The target was the bacterial large ribosomal subunit protein bL21.

Target sequence: MFAVIKTGGKQYSVAAEDTITVMSLAGEPGDKITFEDVLMLVGDNDTKFGAPFVSGASVTGEIVAHSRGPKVIAFKKRRRQNSKRKRGHRQDLTTVKITGLNAG

Starting nanobody sequence: QVQLVESGGGLVQAGGSLRLSCAASGFTDDGQLTAWFRRAPGKEREFVAAIRLGRGKTYYTDSVKGRFTISRDHAKNTVSLQMNSLRPEDTAVYYCARLDSMVVVLSESFYAYWGQGTRVTVSA

Predicted complex (target, then binder):
């Protein structure tokens, strides 16, 4: 059984006991969280597709660690005629262990 | 500039009702969880109720189930807490809070944005 979840503007294919790294979340290692934006849930005998989300489905996880990713350039949300506001930026990231998939 | 502003607090007799409101500005509405927390005199801040923006799912602490109702007004970007059958132990400062992520979590340590609070006093 696996699910496709959407969080932080990205999609992740996850099964129980997987670890994923997502855009920074608050909280401490050991804290429990739930992802409710489940785009697809693939079981042994069926596949549920969301419109856009599978109703009642959720994916539970536990915060493992926080980290910083590779350096990236952050862009301002409005445009200016010159680019002098571009700055180097390291993404703050959170590693989550997937603890369960719930069909609803 | 993001802001959360609570209103609707006041003094009420036990058994009475109040409606709290939380107005949000400067947010992009992506379906994040908006919650009410409260702090009673001399106690830690505790979760009361939450609503998932966009999807409408609601969450309540056990002591308020059946008495409190959280709701949203999409047009005004407002989350409200209708508090009925109030008891003296509901006396607290009530805070509106909002996640900056799409996860569902009820622990206060996850909430990035907080209002200033509105005081609710329930007299015997």
């Amino acid at each position: 059984m696996f699910a496709v979840i959407k969080t932080g503007g990205k999609q992740y294919s996850v099964a129980a006991e997987d670890t994923i790294t997502v855009m920074s979340l608050a909280g401490e290692p050991g804290d429990k969280i739930t992802f409710e934006d489940v785009l697809m849930l693939v079981g042994d005998n069926d596949t549920k597709f969301g419109a856009p989300f599978v109703s009642g489905a959720s994916v539970t996880g536990e915060i493992v660690a926080h980290s910083r990713g590779p350096k990236v350039i952050a862009f301002k949300k409005r445009r200016r005629q010159n680019s002098k506001r571009k700055r180097g930026h390291r993404q703050d990231l959170t590693t989550v262990k997937i603890t369960g998939l719930n069909a609803g | 500039q993001v802001q959360l502003v609570e209103s609707g607090g006041g003094l009420v007799q036990a058994g009475g009702s109040l409606r709290l409101s939380c107005a949000a500005s400067g947010f992009t509405d992506d379906g994040q969880l908006t919650a009410w927390f409260r702090r009673a005199p001399g106690k830690e801040r505790e979760f009361v109720a939450a609503i998932r923006l966009g999807r409408g799912k609601t969450y309540y602490t056990d002591s308020v189930k059946g008495r409190f109702t959280i709701s949203r007004d999409h047009a005004k970007n407002t989350v409200s807490l209708q508090m009925n059958s109030l008891r003296p132990e509901d006396t607290a400062v009530y805070y509106c809070a909002r996640l900056d992520s799409m996860v569902v979590v009820l622990s206060e340590s996850f909430y990035a944005y907080w209002g200033q609070g509105t005081r609710v006093t329930v007299s015997a």

None of these nanobodies was made or assayed, and every structure and effect on binding described here is a computed prediction.

The first step, R52Q/R55W in the nanobody's CDR2 (numbered sequentially along the chain), gave a far poorer predicted binder. In the parent, R52 formed salt bridges with target E36 and D37, while R55 paired with D37 and hydrogen-bonded to the E36 backbone. The variant had no reliable pose. Losing two positive charges beside an acidic pair was a plausible cause, though neither mutation could be blamed individually.

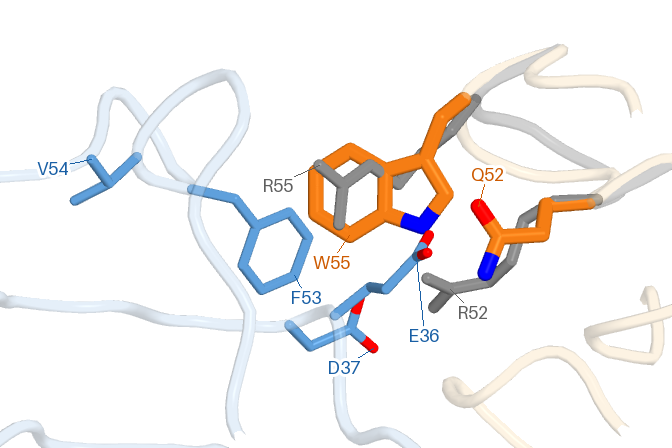
R52Q/R55W laid onto the parent's pose near target E36, D37 and F53, with old side chains in gray, new ones in orange and target residues in blue. The close-ups each come from a single predicted structure, whose polar contacts are dashed; the text counts only contacts that most of the models share.

F110Y, in CDR3, also made a much poorer predicted binder. The phenylalanine had rested against target A26, G27, D31, I33 and I63, but with tyrosine the nanobody could not be placed with confidence. The added hydroxyl may have been hard to accommodate on this largely nonpolar patch.

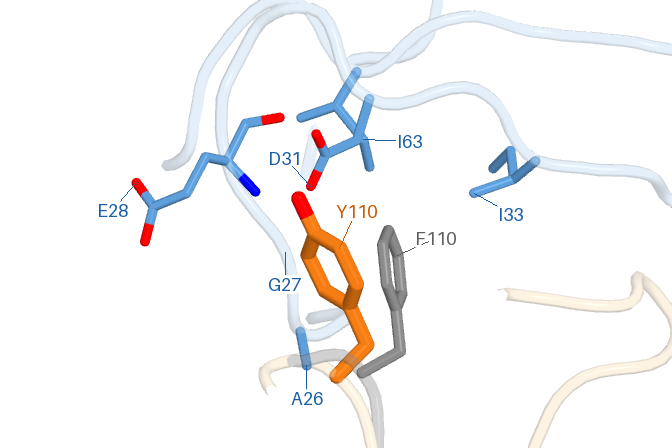
F110Y overlaid on the parent's pose, with target A26, G27, D31, I33 and I63.

With G54S/K57R in CDR2, the nanobody was a poorer predicted binder. G54 had made no consistent contact, and K57 had formed a salt bridge with target E36. Since arginine preserved the charge, the contacts offered no clear reason why the pose became uncertain.

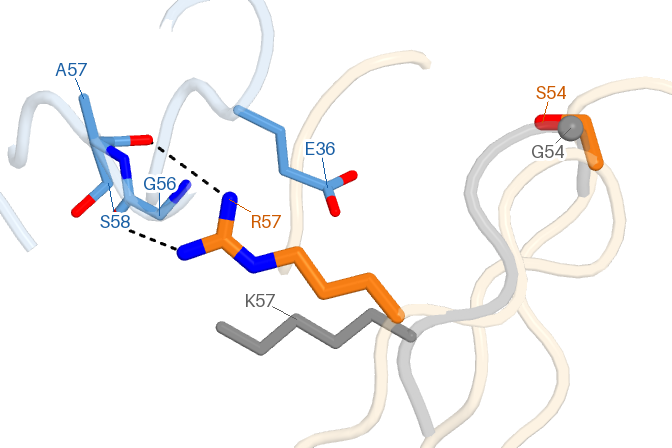
G54S/K57R beside target E36, G56, A57 and S58.

R52Y on its own produced a far poorer predicted binder. Tyrosine could not replace the salt bridges to target E36 and D37, and no convincing complex emerged. The lost charge, a bulky ring beside the carboxylates, or both may have been responsible.

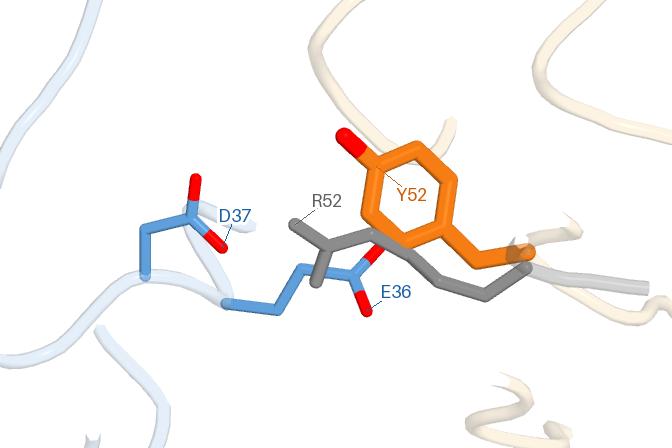
R52Y next to target E36 and D37.

F110A gave a better predicted binder and became the parent. Of the five target residues the ring had touched, alanine kept only A26, so the gain did not come from more contact at this position. Perhaps the small side chain let the rest of CDR3 settle more comfortably against the target.

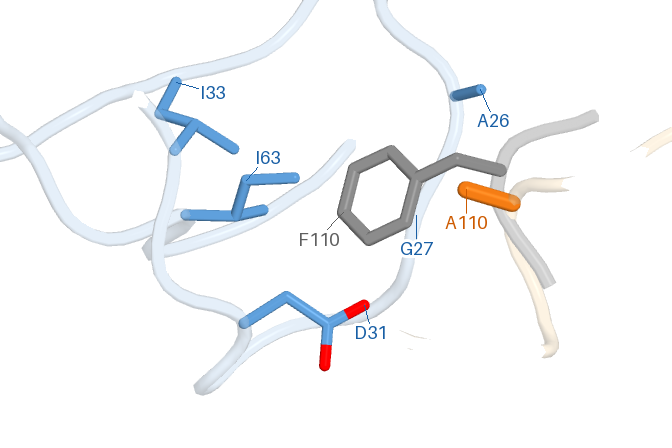
F110A among target A26, G27, D31, I33 and I63.

On this new parent, V104K was a much poorer predicted binder. V104 in CDR3 had shared a backbone hydrogen bond with T34, on a target strand, and leaned against target E36. Lysine might have seemed a good partner for that glutamate, yet it left no dependable pose. Valine's preference for an extended backbone may have mattered more than charge.

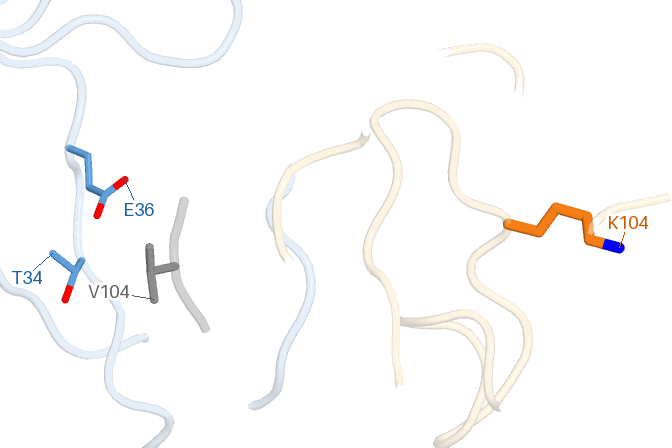
V104K superimposed on the parent's pose by target T34 and E36.

Next came R55H/V104I, a far poorer predicted binder. R55 had bridged to target D37 and lain against target F53, while V104 held the strand at target T34; the variant's placement was unresolved. Histidine is shorter than arginine and mostly neutral, which probably cost the salt bridge, but the extra carbon of isoleucine could also have contributed.

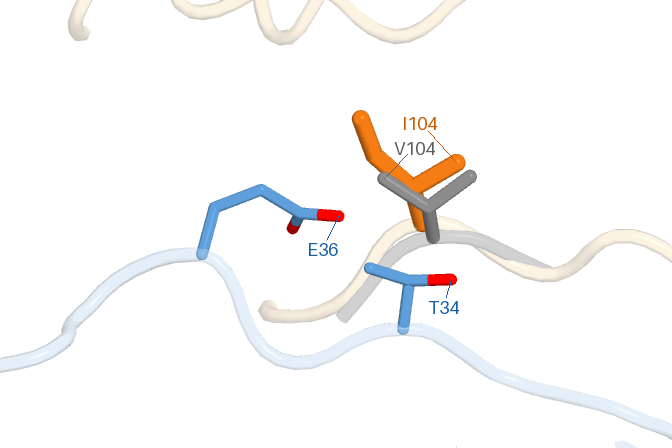
The V104I mutation with target T34 and E36.

R55Y/Y59R likewise left a much poorer predicted binder. It removed the R55 salt bridge to target D37 and the Y59 hydroxyl that bonded to target E36, and no trustworthy arrangement replaced them. CDR2 kept its net charge, suggesting that the exact placement of its charged and polar groups mattered.

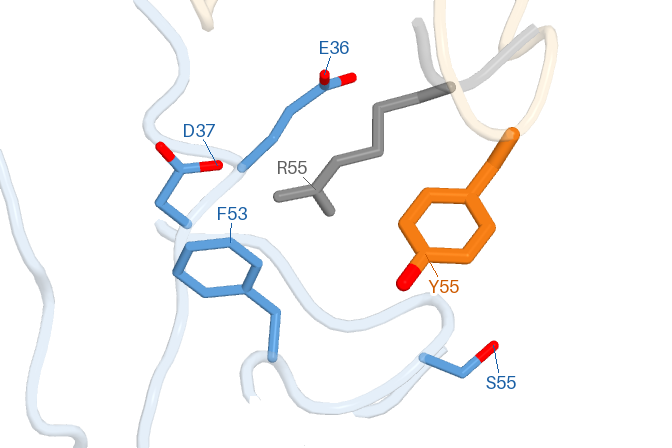
R55Y set on the parent's pose near target E36, D37 and F53.

Two asparagines, R55N/V103N, made for a far poorer predicted binder. V103 had nestled against target L25, I33 and F35, a hydrophobic group likely to suit an amide badly, and N55 had no charge to offer target D37. Either change could have accounted for the lack of a settled pose.

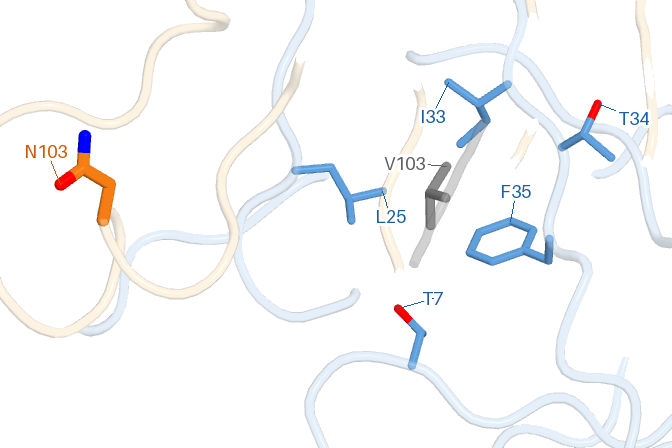
V103N laid onto the parent's pose among target L25, I33 and F35.

The A110W variant was a much poorer predicted binder than its parent. A modest contact with target A26 gave way to a complex that could not be modelled reliably. The indole may have crowded a site where a methyl group was enough.

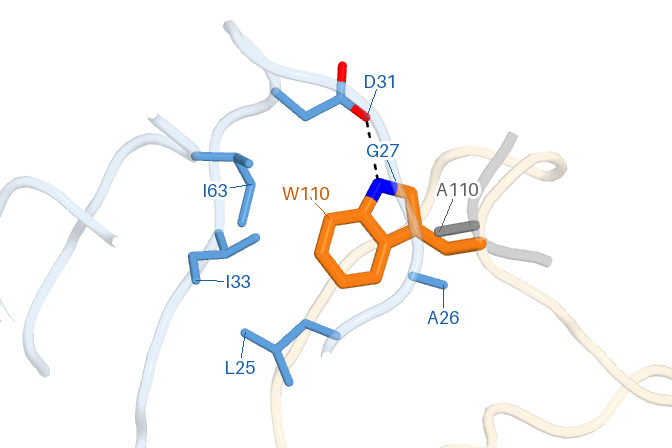
A110W with target L25, A26, G27, D31, I33 and I63.

V104Y/S107Y yielded a far poorer predicted binder. In the parent, V104 lay along target T34 and E36, and S107 hydrogen-bonded to target D31. The variant had no well-defined position, possibly because two large rings kept CDR3 from approaching the strand, although their effects were not separated.

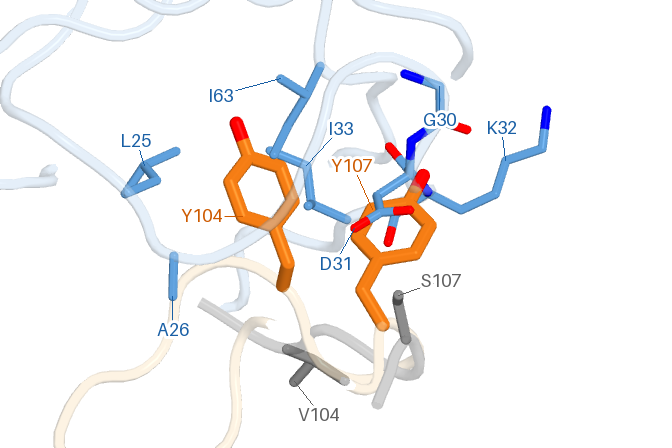
V104Y/S107Y overlaid on the parent's pose, with target residues including D31, K32 and I33.

Taken alone, V104W also gave a much poorer predicted binder. Neither the backbone bond to target T34 nor the contact with target E36 could be assigned any longer, as the pose was uncertain. Together with the lysine result, this suggested a need for a compact, strand-favoring residue here.

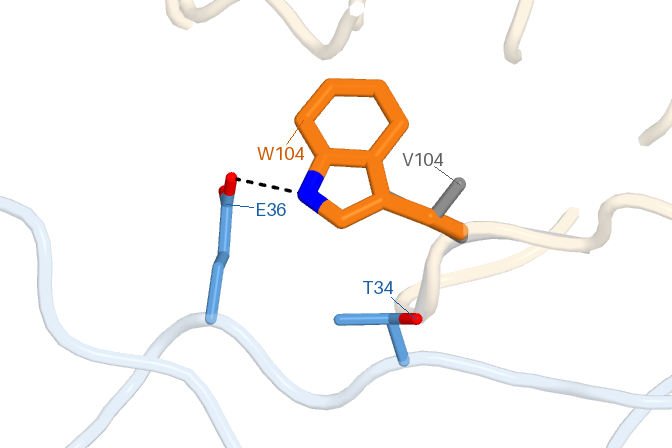
V104W beside target T34 and E36.

A110L turned the parent into a far poorer predicted binder. Alanine had touched target A26, whereas leucine left no credible docking. Size alone did not explain this, since the larger phenylalanine had supported a defined pose, so side-chain shape may have counted too.

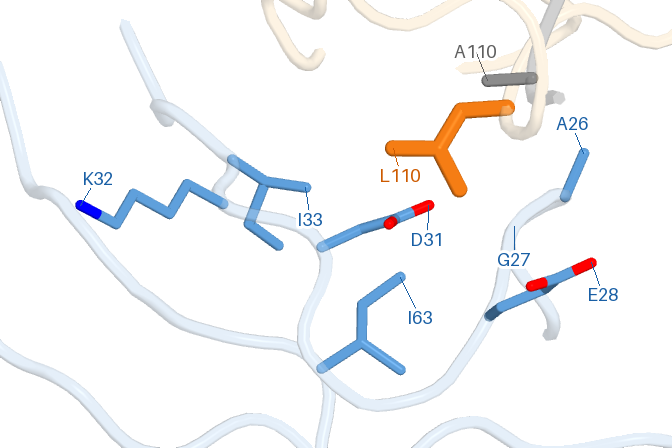
A110L near target A26, G27, D31, I33 and I63.

After S107L, the nanobody was again a much poorer predicted binder. The serine's hydrogen bond to target D31 was gone, and the complex became ill-defined. Leucine would have put a greasy group beside a carboxylate, so this position probably favored a small hydrogen-bond donor.

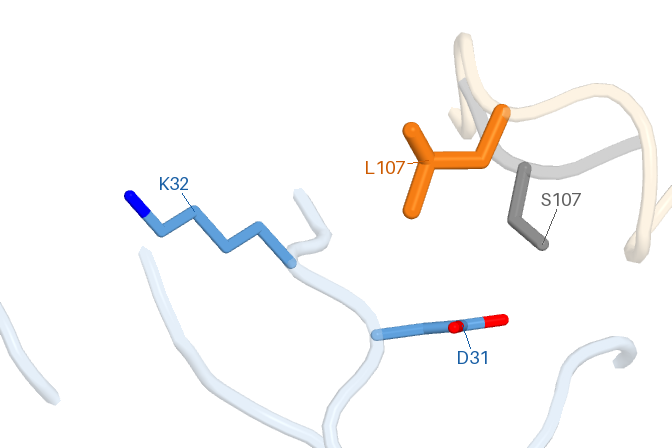
S107L alongside target D31 and K32.

R52S/L106Y produced a better predicted binder, and both mutations were carried forward. L106 had only grazed target K32, whereas Y106 lay across target K32, I33 and T34 and hydrogen-bonded to T34. S52 traded the arginine's two salt bridges for a hydrogen bond to target E36. Elsewhere, R55 gained packing against target E36, and V104 against target T34. The tyrosine seemed well suited to covering a strand of mixed polarity, but its contribution was not isolated from the serine's.

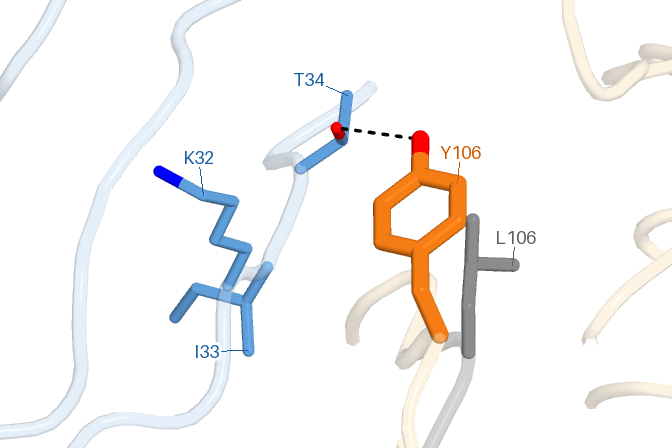
L106Y with target K32, I33 and T34.

The step to K57R/A110Y gave a far poorer predicted binder. K57 had by then only brushed target E36 and A57, and A110 still sat against target A26. The variant could not be positioned reliably. Earlier results at 110 made the tyrosine the likelier cause, though this pair could not establish that.

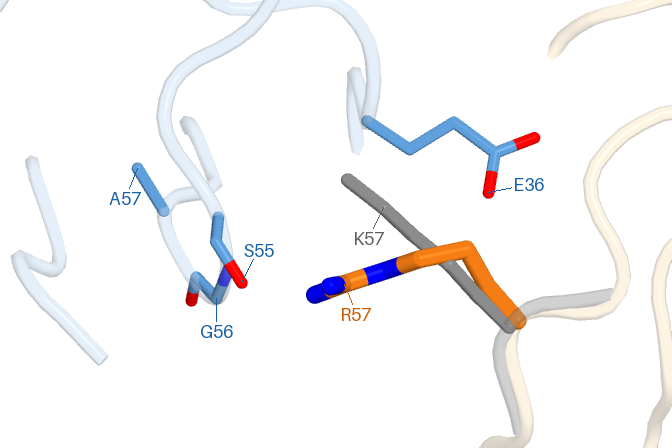
K57R placed on the parent's pose near target E36, G56 and A57.

M102D, in CDR3, made a better predicted binder and was kept. Methionine had simply rested on target G8. Aspartate hydrogen-bonded to the G8 backbone and both touched and hydrogen-bonded to target T7. A short side chain with two acceptor oxygens apparently suited this junction of strand and loop better than a flexible hydrophobic one.

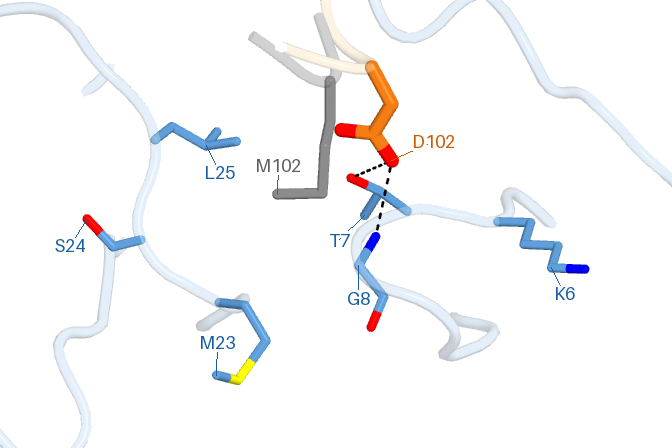
M102D beside target K6, T7 and G8.

With S52R/K57R the nanobody was a better predicted binder, and this variant became the parent. The restored R52 formed a salt bridge with target E36 in place of serine's hydrogen bond. K57 had packed against target E36 and bonded to the backbones of target E36 and A57; R57 instead bonded to the backbones of target G56 and A57 and lay against G56. S109 gained a hydrogen bond to target D31, while R55 lost its packing on target E36 and L99 its contact with target A26. The arginines may have divided the work, one taking the carboxylate and the other the nearby loop, but neither could be credited alone.

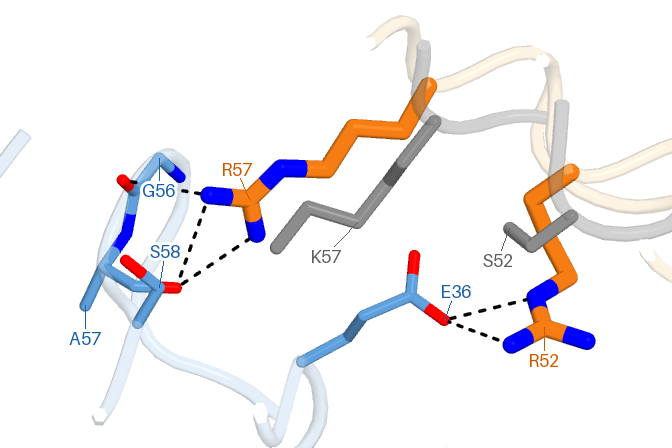
S52R/K57R with target E36, G56, A57 and S58.

R52H/R57Q resulted in a much poorer predicted binder. Both new side chains merely touched target E36, without the salt bridge or the bonds to the backbone of target G56 and A57. S109 also lost its bond to target D31. New packing of Y59 on target T34 and L99 on target A26 apparently could not make up for those polar interactions.

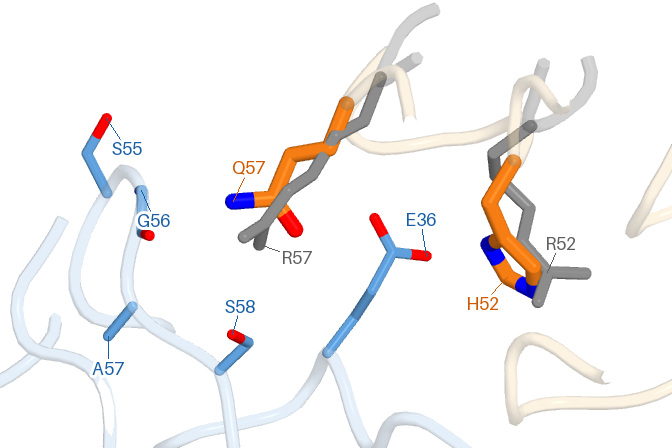
R52H/R57Q near target E36, G56 and A57.

The best design overall was therefore the parent produced by S52R/K57R. It differed from the starting nanobody by K57R/M102D/L106Y/F110A and was a far better predicted binder, with a confidently modelled interface.

Final sequence: QVQLVESGGGLVQAGGSLRLSCAASGFTDDGQLTAWFRRAPGKEREFVAAIRLGRGRTYYTDSVKGRFTISRDHAKNTVSLQMNSLRPEDTAVYYCARLDSDVVVYSESAYAYWGQGTRVTVSA

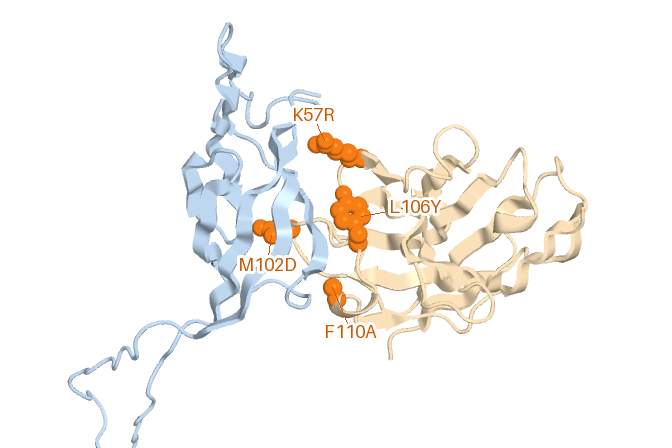
The whole final complex, with the target in pale blue, the nanobody in pale orange and the side chains that differ from the start as orange spheres.

Taken together, the predictions favored a CDR3 fitted closely to the target strand from K32 to F35. Valines formed its core: V103 against target L25 and F35, V104 paired with the target T34 backbone, and V105 on target I33, with the ring of Y106 covering the strand. Around them, short polar side chains supplied hydrogen bonds, D102 to target T7 and G8, and S107 and S109 to target D31. Alanine was the preferred residue at 110, facing target A26.

In CDR2, the predictions favored long, basic side chains, with R52 at target E36, R55 at target D37 and F53, and R57 at the backbone of target G56 and A57, supported by the Y59 hydrogen bond to target E36. Context mattered, since serine was accepted at 52 alongside L106Y, and K57R featured in a gain only with S52R. The changes to avoid were aromatic rings at 52, long or bulky replacements at 104, leucine at 107 and large side chains at 110. Losing R55 or making 103 polar also looked unfavorable, although that evidence came only from paired mutations.